# Reading a nanobody interface on a bacterial S30EA-family protein

The target is the Sigma 54 modulation protein / S30EA ribosomal protein from Gammaproteobacteria; the sequence shown may be one domain of it.

Target sequence: MHLQINPAQGVTVSEALEGHLRQRLETIERRFGDQLTRIEAYFTDVNGPKGGVNKQCKLEARPRGLDPVAAEHLSENAYDAASGAADRLEKVLDKRFGKLESRS

Starting nanobody, numbered sequentially along the chain: DVQLVESGGGVVQPGGSLRLSCVASGYDFDNVGFGWYRQAPGKEREKVAHIYGEITTTYADSAKGRFTISRDESKNTVYLQMNSLRPEDTAAYYCRAVEFYTERSYWGQGTLVTVSS

Predicted starting complex, target first:
């Protein structure tokens, strides 16, 4: 499957942040990669410079021949937002495809 | 404080193979990505390959199909297997570590690869 990172709003998507996201998606690729064409990622700073829990990562998975599914997570930093979104996306895909072995 | 030591460079004939090693210390596996870069004389340093986690790899177009990046966590070592070497692969090869969250880069001292008859 292919990862597409869309233009971010208020978040710089560095090579390191991209690498972190790719690492966190390894389980999804292993379990569902043959069933997905791509995952699209969106990073947004929802509160700007105010700080706190303000970084959002949204992940949208594109199954072959099926409607997209999505998950998102909001956190204090973009790395944790990516991790949380990836974890939630795995759960959504597990329900969508009914895999038995992915219980966390 | 990530520290990186490259080895495995040398002189090889066209079509030959080399395996570069990068021994890393001072890092947490889940918080660091690794890559190999190269710099030929008079050229800018360029990406060859990156590895994130266990299986996530990316390659420059010039390396695809000929080079393989891999890692052995038990030895804290990142490898670059280079096959079908060409004279244009002649360069100093550098290991890079990027810490997530801080986005700091660490570089090794480099190992020289020369591909010539």
């Amino acid at each position: 499957m292919h990862l597409q990172i869309n233009p971010a709003q208020g978040v710089t998507v560095s090579e390191a942040l991209e690498g972190h996201l790719r690492q966190r998606l390894e389980t999804i690729e292993r379990r569902f990669g043959d069933q997905l064409t791509r995952i699209e990622a969106y990073f947004t700073d929802v509160n700007g410079p105010k700080g706190g829990v303000n970084k959002q990562c949204k992940l949208e998975a594109r199954p072959r021949g099926l409607d997209p599914v999505a998950a998102e997570h909001l956190s204090e930093n973009a790395y944790d937002a990516a991790s949380g979104a990836a974890d939630r996306l795995e759960k959504v895909l597990d329900k969508r495809f009914g895999k038995l072995e992915s219980r966390s | 404080d990530v520290q990186l030591v490259e080895s495995g460079g040398g002189v090889v004939q066209p079509g030959g193979s080399l395996r570069l090693s990068c021994v890393a210390s001072g890092y947490d596996f889940d918080n660091v990505g690794f890559g190999w870069y190269r710099q030929a004389p008079g050229k800018e340093r360029e990406k060859v390959a990156h590895i994130y986690g266990e299986i996530t790899t990316t390659y420059a177009d010039s390396a695809k199909g000929r080079f393989t990046i891999s890692r052995d966590e038990s030895k804290n070592t990142v490898y670059l297997q280079m096959n079908s070497l060409r004279p244009e692969d002649t360069a100093a090869y550098y290991c890079r570590a990027v810490e997530f969250y801080t986005e700091r880069s660490y570089w090794g001292q480099g190992t020289l690869v020369t591909v010539s008859s």

Every structure and every binding effect described here is computed; nothing has been measured.

## CDR1, CDR2 and CDR3 at first contact

Is predicted binding gained or reduced with D30N, made in the starting nanobody, which is the best design so far?

Result: Neither; it is predicted to be unchanged, and the starting nanobody remains the best design so far. Asp30 sits in CDR1, where its backbone hydrogen-bonds to the target's Gln23, a helix residue. Asn30 keeps that bond. The side chain loses its charge, but the contact belongs to the backbone, which probably explains why so little changes.

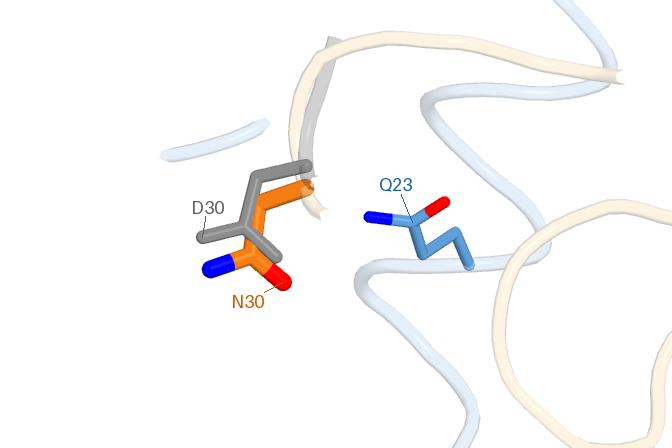
Close-up of D30N beside the target's Gln23, with the old side chain in gray, the new one in orange and the target in blue. Dashes in these pictures mark polar contacts in a single prediction; some don't hold up in repeat predictions, and the text doesn't count them.

Is G53R harmful or helpful to the modelled complex with the target?

Result: Harmful, by prediction, so this mutant is set aside. Gly53 lies in CDR2 and, like Asp30, offers a backbone hydrogen bond to the target's Gln23. With arginine there, the prediction no longer settles on a reliable placement against the target. Glycine has no side chain and arginine has a long one, so a lack of room is a reasonable inference.

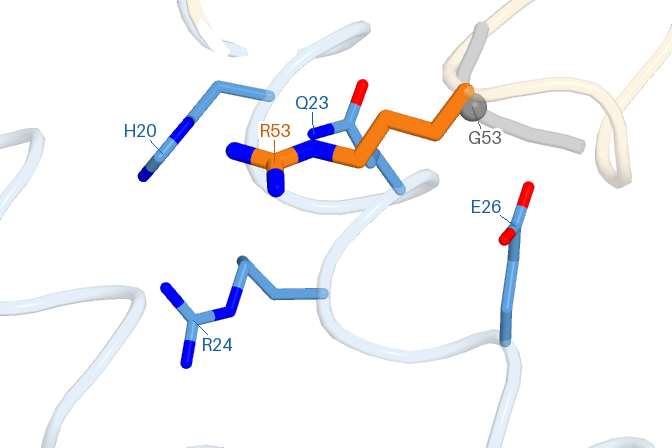
Close-up of G53R, the variant laid onto the earlier design's pose, with the target's His20, Gln23, Arg24 and Glu26.

Say we engineer Y101H into the binder. Gain, loss, or no real change in predicted binding?

Result: Loss, by prediction, and the best design so far is still the starting nanobody. Tyr101, in CDR3, rests against the target's Asn77, Tyr79 and Asp80 and also hydrogen-bonds to Asp80. His101 leaves no dependable arrangement to inspect. Histidine has a smaller ring and no hydroxyl, so it may be a poor stand-in for a residue that both stacks up contact and forms a polar bond.

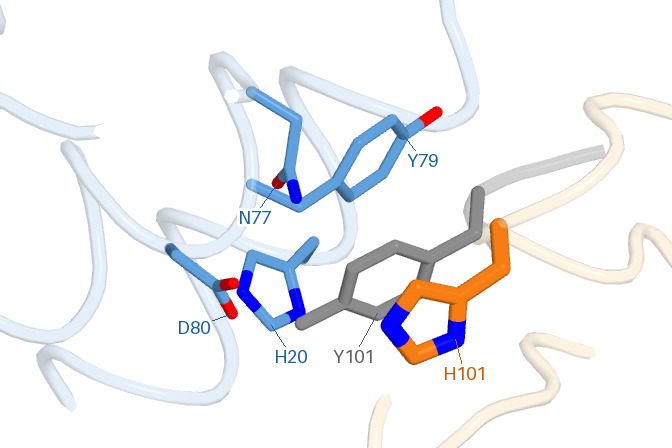
Close-up of Y101H, the variant laid onto the earlier design's pose, with the target's His20, Asn77, Tyr79 and Asp80.

## CDR1 and CDR2 along the Gln23–Glu26 stretch

Would D30N/V32Y/I55G likely compromise the predicted hold of the binder on the target?

Result: Yes, the prediction has it badly compromised, and the mutant is not kept. Asp30 gives its backbone bond to the target's Gln23, Val32 only grazes that same residue, and Ile55 in CDR2 both rests on the target's Glu26 and bonds to it through its backbone. None of these contacts can be read with confidence in the mutant. D30N alone is predicted to be neutral, so suspicion falls on V32Y, I55G or the combination; this mutant cannot separate them.

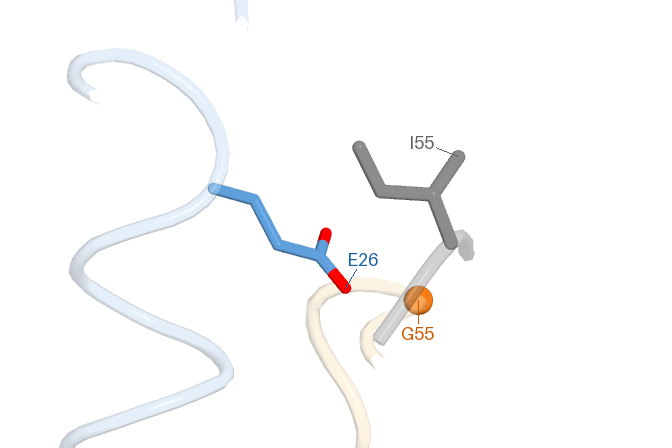
Close-up of I55G, the variant laid onto the earlier design's pose, with the target's Glu26.

What does I55F do to predicted affinity for the target?

Result: It raises it, by prediction, and the I55F mutant becomes the best design so far. Ile55 covers the target's Glu26. Phe55 keeps that contact and the backbone bond to Glu26, and extends onto Glu29, further along the target's helical surface. Next door, the binder's Glu54 now forms a salt bridge with the target's Arg30. The larger aromatic side chain probably helps by covering more of the helix.

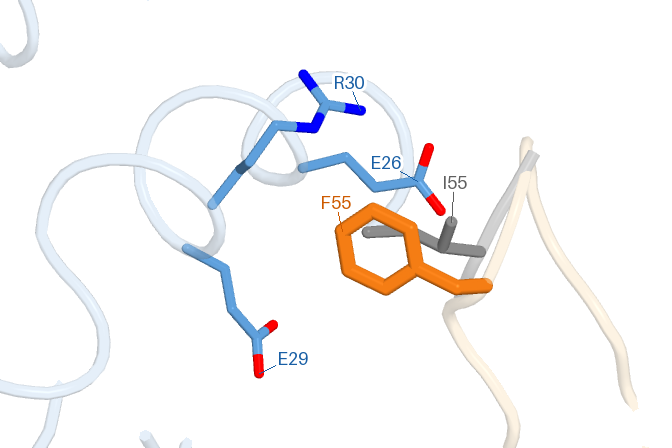
Close-up of I55F with the target's Glu26, Glu29 and Arg30.

## CDR3 from Glu99 to Tyr101

Does the E99G variant still hold onto the target as well as before, in the prediction?

Result: Yes, just as well by prediction, and the I55F design stays in place as the best design so far. Glu99 is a CDR3 residue with no lasting contact to the target. Gly99 does little more, only grazing the target's Ala16, while neighbouring Phe100 picks up a backbone hydrogen bond to the target's Tyr79. Since Glu99 was not holding anything, its removal would be expected to cost little.

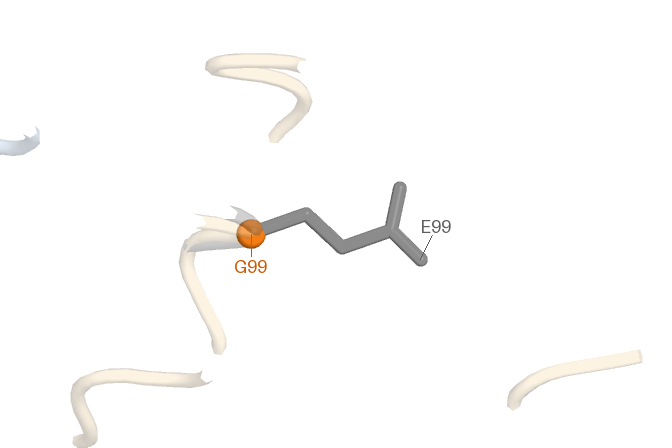
Close-up of E99G, where no target residue is close enough to be drawn.

Is predicted binding gained or reduced with Y101F?

Result: Reduced, by prediction; the mutant is not carried forward. In the best design so far, Tyr101 rests on the target's Tyr79 and hydrogen-bonds to Asp80. Phe101 keeps the first contact and loses the second. Some contacts appear elsewhere: Phe55 reaches the target's Arg30, and Phe100 touches Gln23 and bonds to Tyr79 through its backbone. They do not make up the difference in the prediction. Phenylalanine is tyrosine without the hydroxyl, so the lost polar bond is the likely cause.

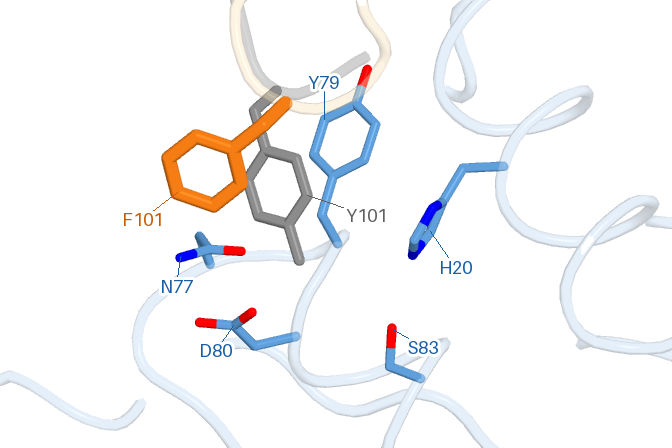
Close-up of Y101F with the target's His20, Asn77, Tyr79, Asp80 and Ser83.

## CDR2 and its CDR3 neighbours

Is F55L harmful or helpful to the modelled complex with the target?

Result: Harmful, by prediction, so Phe55 stays. Leucine keeps the backbone hydrogen bond to the target's Glu26 but gives up the side-chain contact with Glu26 and Glu29. The salt bridge between the binder's Glu54 and the target's Arg30 disappears as well. The likely reason is that leucine, smaller and without a ring, covers less of the helix.

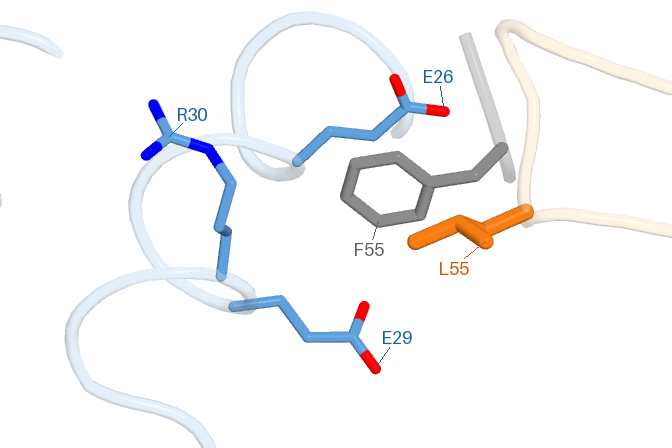
Close-up of F55L with the target's Glu26, Glu29 and Arg30.

Say we engineer Y52K/F55A/F100Y into the binder. Gain, loss, or no real change in predicted binding?

Result: Loss, and a large one by prediction; the best design so far is unchanged. Tyr52 in CDR2 lies against the target's Gly19 and Arg22, Phe55 covers Glu26 and Glu29, and Phe100 in CDR3 nestles among Ala16, Gly19, His20 and Tyr79. The mutant gives no trustworthy placement for any of the three. Two aromatic residues are lost and a third is altered, so the blame cannot be divided.

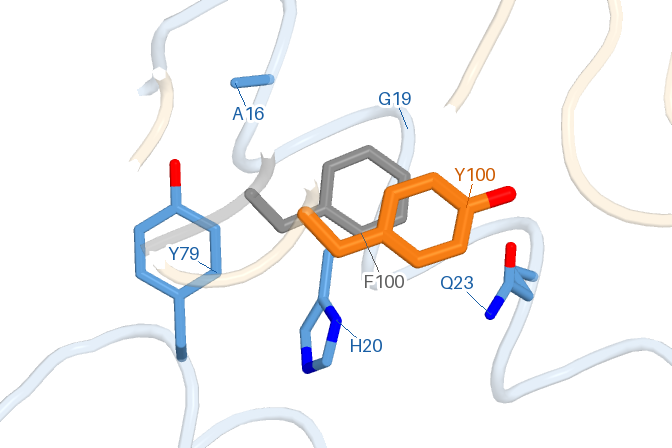
Close-up of F100Y, the variant laid onto the earlier design's pose, with the target's Ala16, Gly19, His20, Gln23 and Tyr79.

Would Y52R/T56L/F100Y likely compromise the predicted hold of the binder on the target?

Result: Yes, severely by prediction, and this mutant is dropped too. Besides Tyr52 and Phe100, it alters Thr56 of CDR2, which touches the target's Arg22 and hydrogen-bonds to Glu26 through both backbone and side chain. Leucine has no polar group on its side chain to replace the latter bond. That is one plausible cost among three, since no reliable interface remains to show which substitution matters most.

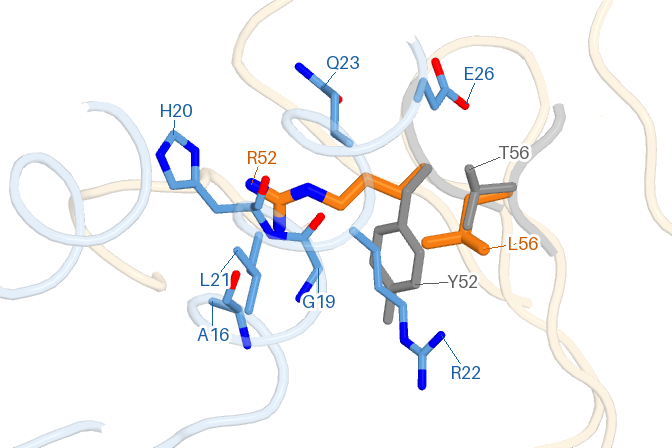
Close-up of Y52R and T56L, the variant laid onto the earlier design's pose, with the target's Ala16, Gly19, His20, Leu21, Arg22, Gln23 and Glu26.

What does G53L/F100L/Y101I do to predicted affinity for the target?

Result: It lowers it greatly, by prediction, leaving the best design so far as it was. Gly53 supplies a backbone bond to the target's Gln23, Phe100 fills the space around Gly19 and Tyr79, and Tyr101 adds its bond to Asp80. None of this survives in a form that can be trusted. Isoleucine cannot make tyrosine's polar bond, but the other two substitutions may contribute just as much.

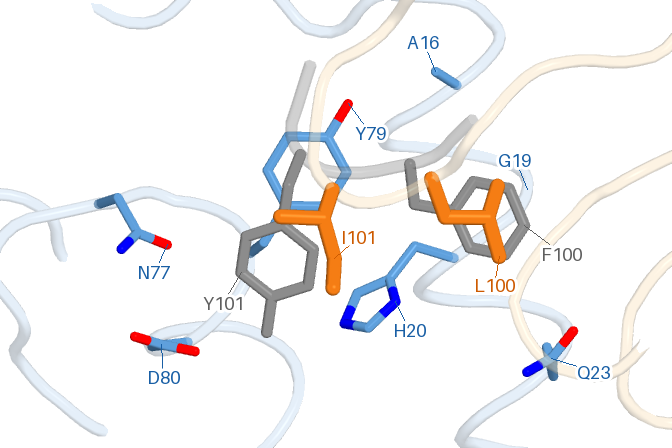
Close-up of F100L and Y101I, the variant laid onto the earlier design's pose, with the target's Ala16, Gly19, His20, Gln23, Asn77, Tyr79 and Asp80.

## The CDR1 edge, the center of CDR2 and the end of CDR3

Does the F29N variant still hold onto the target as well as before, in the prediction?

Result: Yes, just as well by prediction, though it brings no improvement and is not adopted. Phe29, in CDR1, only grazes the target's Gln23, and Asn29 has no lasting contact at all. Phe100 gains a backbone hydrogen bond to the target's Tyr79. With so little contact at position 29 to begin with, the small effect is unsurprising.

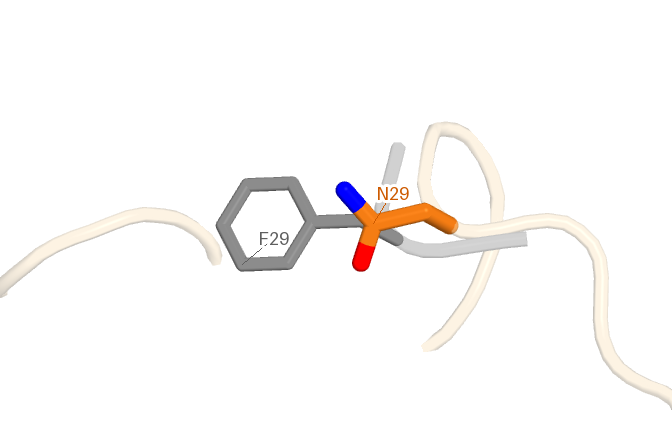
Close-up of F29N, where no target residue is close enough to be drawn.

Is predicted binding gained or reduced with H50R/Y52D/Y101F?

Result: Reduced, by a wide margin in the prediction, and the mutant goes no further. His50 in CDR2 touches the target's Glu15 and hydrogen-bonds to it, Tyr52 covers Gly19 and Arg22, and Tyr101 holds Tyr79 and Asp80. The new side chains have no dependable placement. Y101F is predicted to be harmful by itself, but the drop here is larger, so H50R, Y52D or the combination probably adds to it.

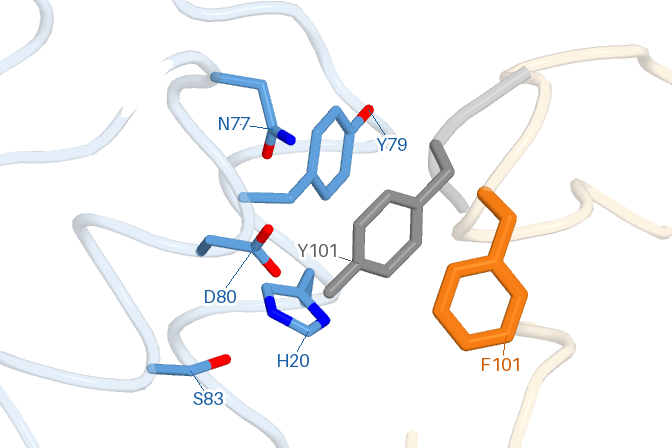
Close-up of Y101F, the variant laid onto the earlier design's pose, with the target's His20, Asn77, Tyr79, Asp80 and Ser83.

Is D30Y harmful or helpful to the modelled complex with the target?

Result: Neither; it is roughly neutral by prediction, and Asp30 remains in the best design so far. Tyr30 makes the same backbone hydrogen bond to the target's Gln23 as Asp30 does. A much larger, uncharged side chain changes little, which again suggests that the backbone does the work here.

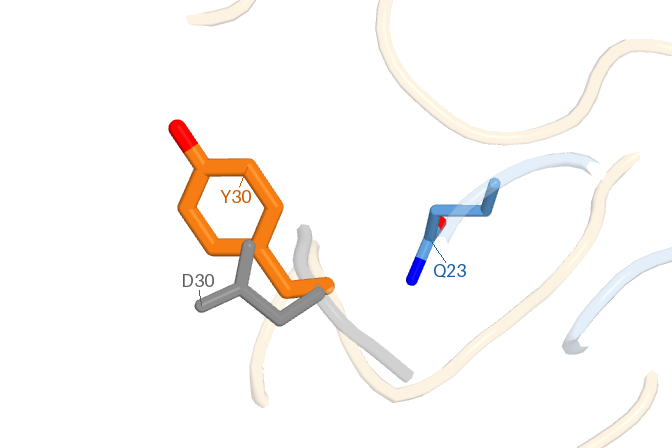
Close-up of D30Y with the target's Gln23.

Say we engineer E103Y into the binder. Gain, loss, or no real change in predicted binding?

Result: Loss, and a large one by prediction; Glu103 stays. Near the end of CDR3, Glu103 hydrogen-bonds to the target's Ser14 and Tyr79 and lies against Ala16 and Tyr79. With Tyr103 the predicted placement is no longer reliable. As this is a single substitution, the drop belongs to position 103, and tyrosine's lack of a carboxylate is a likely reason.

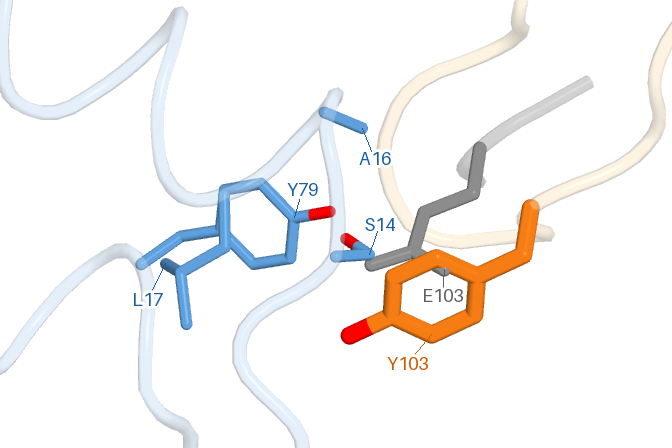
Close-up of E103Y with the target's Ser14, Ala16, Leu17 and Tyr79.

## The CDR1 center and the base of CDR3

Would D30N/G33F/E99G likely compromise the predicted hold of the binder on the target?

Result: Unlikely; the hold is predicted to tighten by a large margin, and all three substitutions are carried forward in the new best design so far. Gly33, in CDR1, makes no lasting contact, whereas Phe33 rests on the target's Glu15 and Gly19. Asn30 now only grazes Gln23, and Gly99 grazes Ala16. The backbone bond to Gln23 moves from Gly53 to Val32 and Tyr52, while Phe100 shifts off Ala16 and onto Gln23. D30N and E99G are each predicted to be neutral alone, in earlier backgrounds, so G33F is the likeliest contributor, perhaps through its added aromatic surface. It is not tested alone, and a joint effect remains possible.

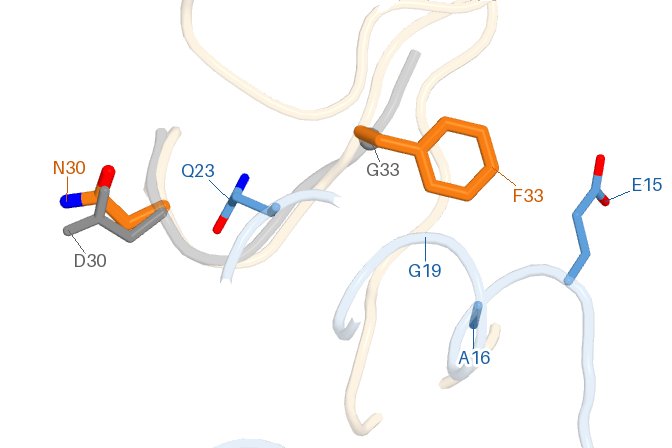
Close-up of G33F and D30N with the target's Glu15, Ala16, Gly19 and Gln23.

What does V98T do to predicted affinity for the target?

Result: It lowers it, by prediction, so Val98 is retained. Val98, in CDR3, sits against the target's Ala16, which Thr98 merely grazes. His50 gains a hydrogen bond to Glu15, but Val32 loses its backbone bond to Gln23. Threonine is close to valine in size but more polar, so a weaker nonpolar contact with the alanine is a fair inference.

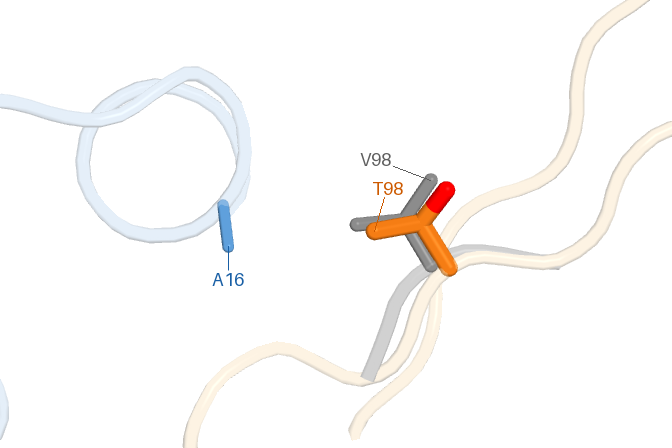
Close-up of V98T with the target's Ala16.

Does the N30H/R96Q/Y101D variant still hold onto the target as well as before, in the prediction?

Result: No, it holds on far less well by prediction, and the best design so far stands. His30 grazes the target's Gln23 much as Asn30 does. In CDR3, Arg96 has a salt bridge with Glu15, which Gln96 reduces to a hydrogen bond, and Asp101 loses Tyr101's contacts with Tyr79 and Asp80. Bonds from Val32 to Gln23 and from Glu103 to Ser14 also go, as does Thr56's contact with Glu26. New contacts from His50 to Glu15 and from Tyr52 to Gln23 do not compensate. An acidic side chain facing the target's acidic Asp80 is a plausible part of the problem, but the shares of R96Q and Y101D cannot be separated.

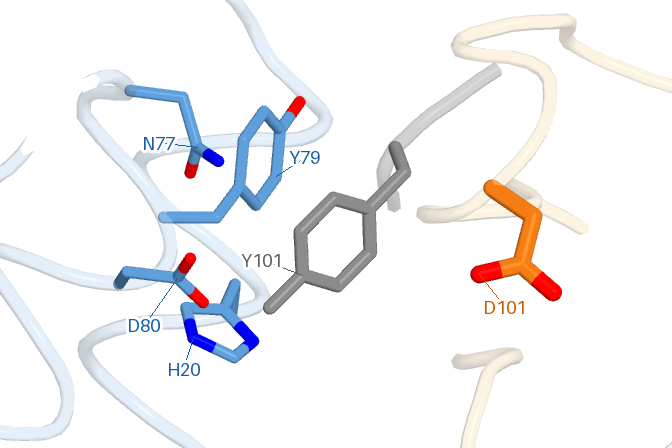
Close-up of Y101D with the target's His20, Asn77, Tyr79 and Asp80.

## The finished interface

The overall best design carries D30N, G33F, I55F and E99G, and its predicted binding is far better than that of the starting nanobody.

Final nanobody sequence: DVQLVESGGGVVQPGGSLRLSCVASGYDFNNVFFGWYRQAPGKEREKVAHIYGEFTTTYADSAKGRFTISRDESKNTVYLQMNSLRPEDTAAYYCRAVGFYTERSYWGQGTLVTVSS

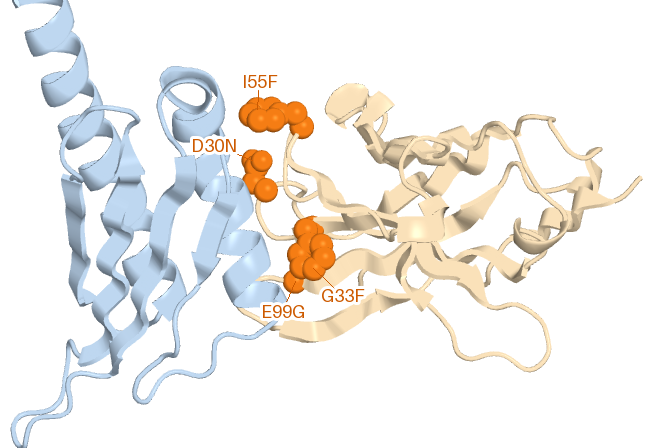
The whole final complex, target in pale blue and binder in pale orange, with the side chains that differ from the start shown as orange spheres.

## What this target wants from a binder

The predictions favor broad aromatic cover over the target's helical surface, pinned by a few well-placed polar contacts. At position 55, phenylalanine is favored over both isoleucine and leucine, and it lies along Glu26, Glu29 and Arg30. Phenylalanine at 33 looks valuable against Glu15 and Gly19, though it is seen only alongside two other substitutions.

In CDR3, position 101 calls for tyrosine: it needs a ring against Tyr79 and a hydroxyl for the bond to Asp80, and neither histidine nor phenylalanine replaces it. Position 103 favors glutamate, which serves Ser14 and Tyr79, and position 98 favors valine against Ala16. Arg96 pairs with Glu15 and is probably worth keeping for its charge, although its loss is seen only in company.

Tyr52, Thr56 and Phe100 also make substantial contacts. Every mutant that changes them is predicted to be far worse, but always with several changes at once, so keeping them is a cautious choice rather than a settled rule. Position 53 is best left as glycine, since arginine there is predicted to hurt.

Positions 29, 30 and 99 tolerate the single changes tried, which makes them freer places to vary. The predictions advise against trimming the aromatic residue at 55, removing the hydroxyl at 101 or the acid at 103, and replacing several contact residues together.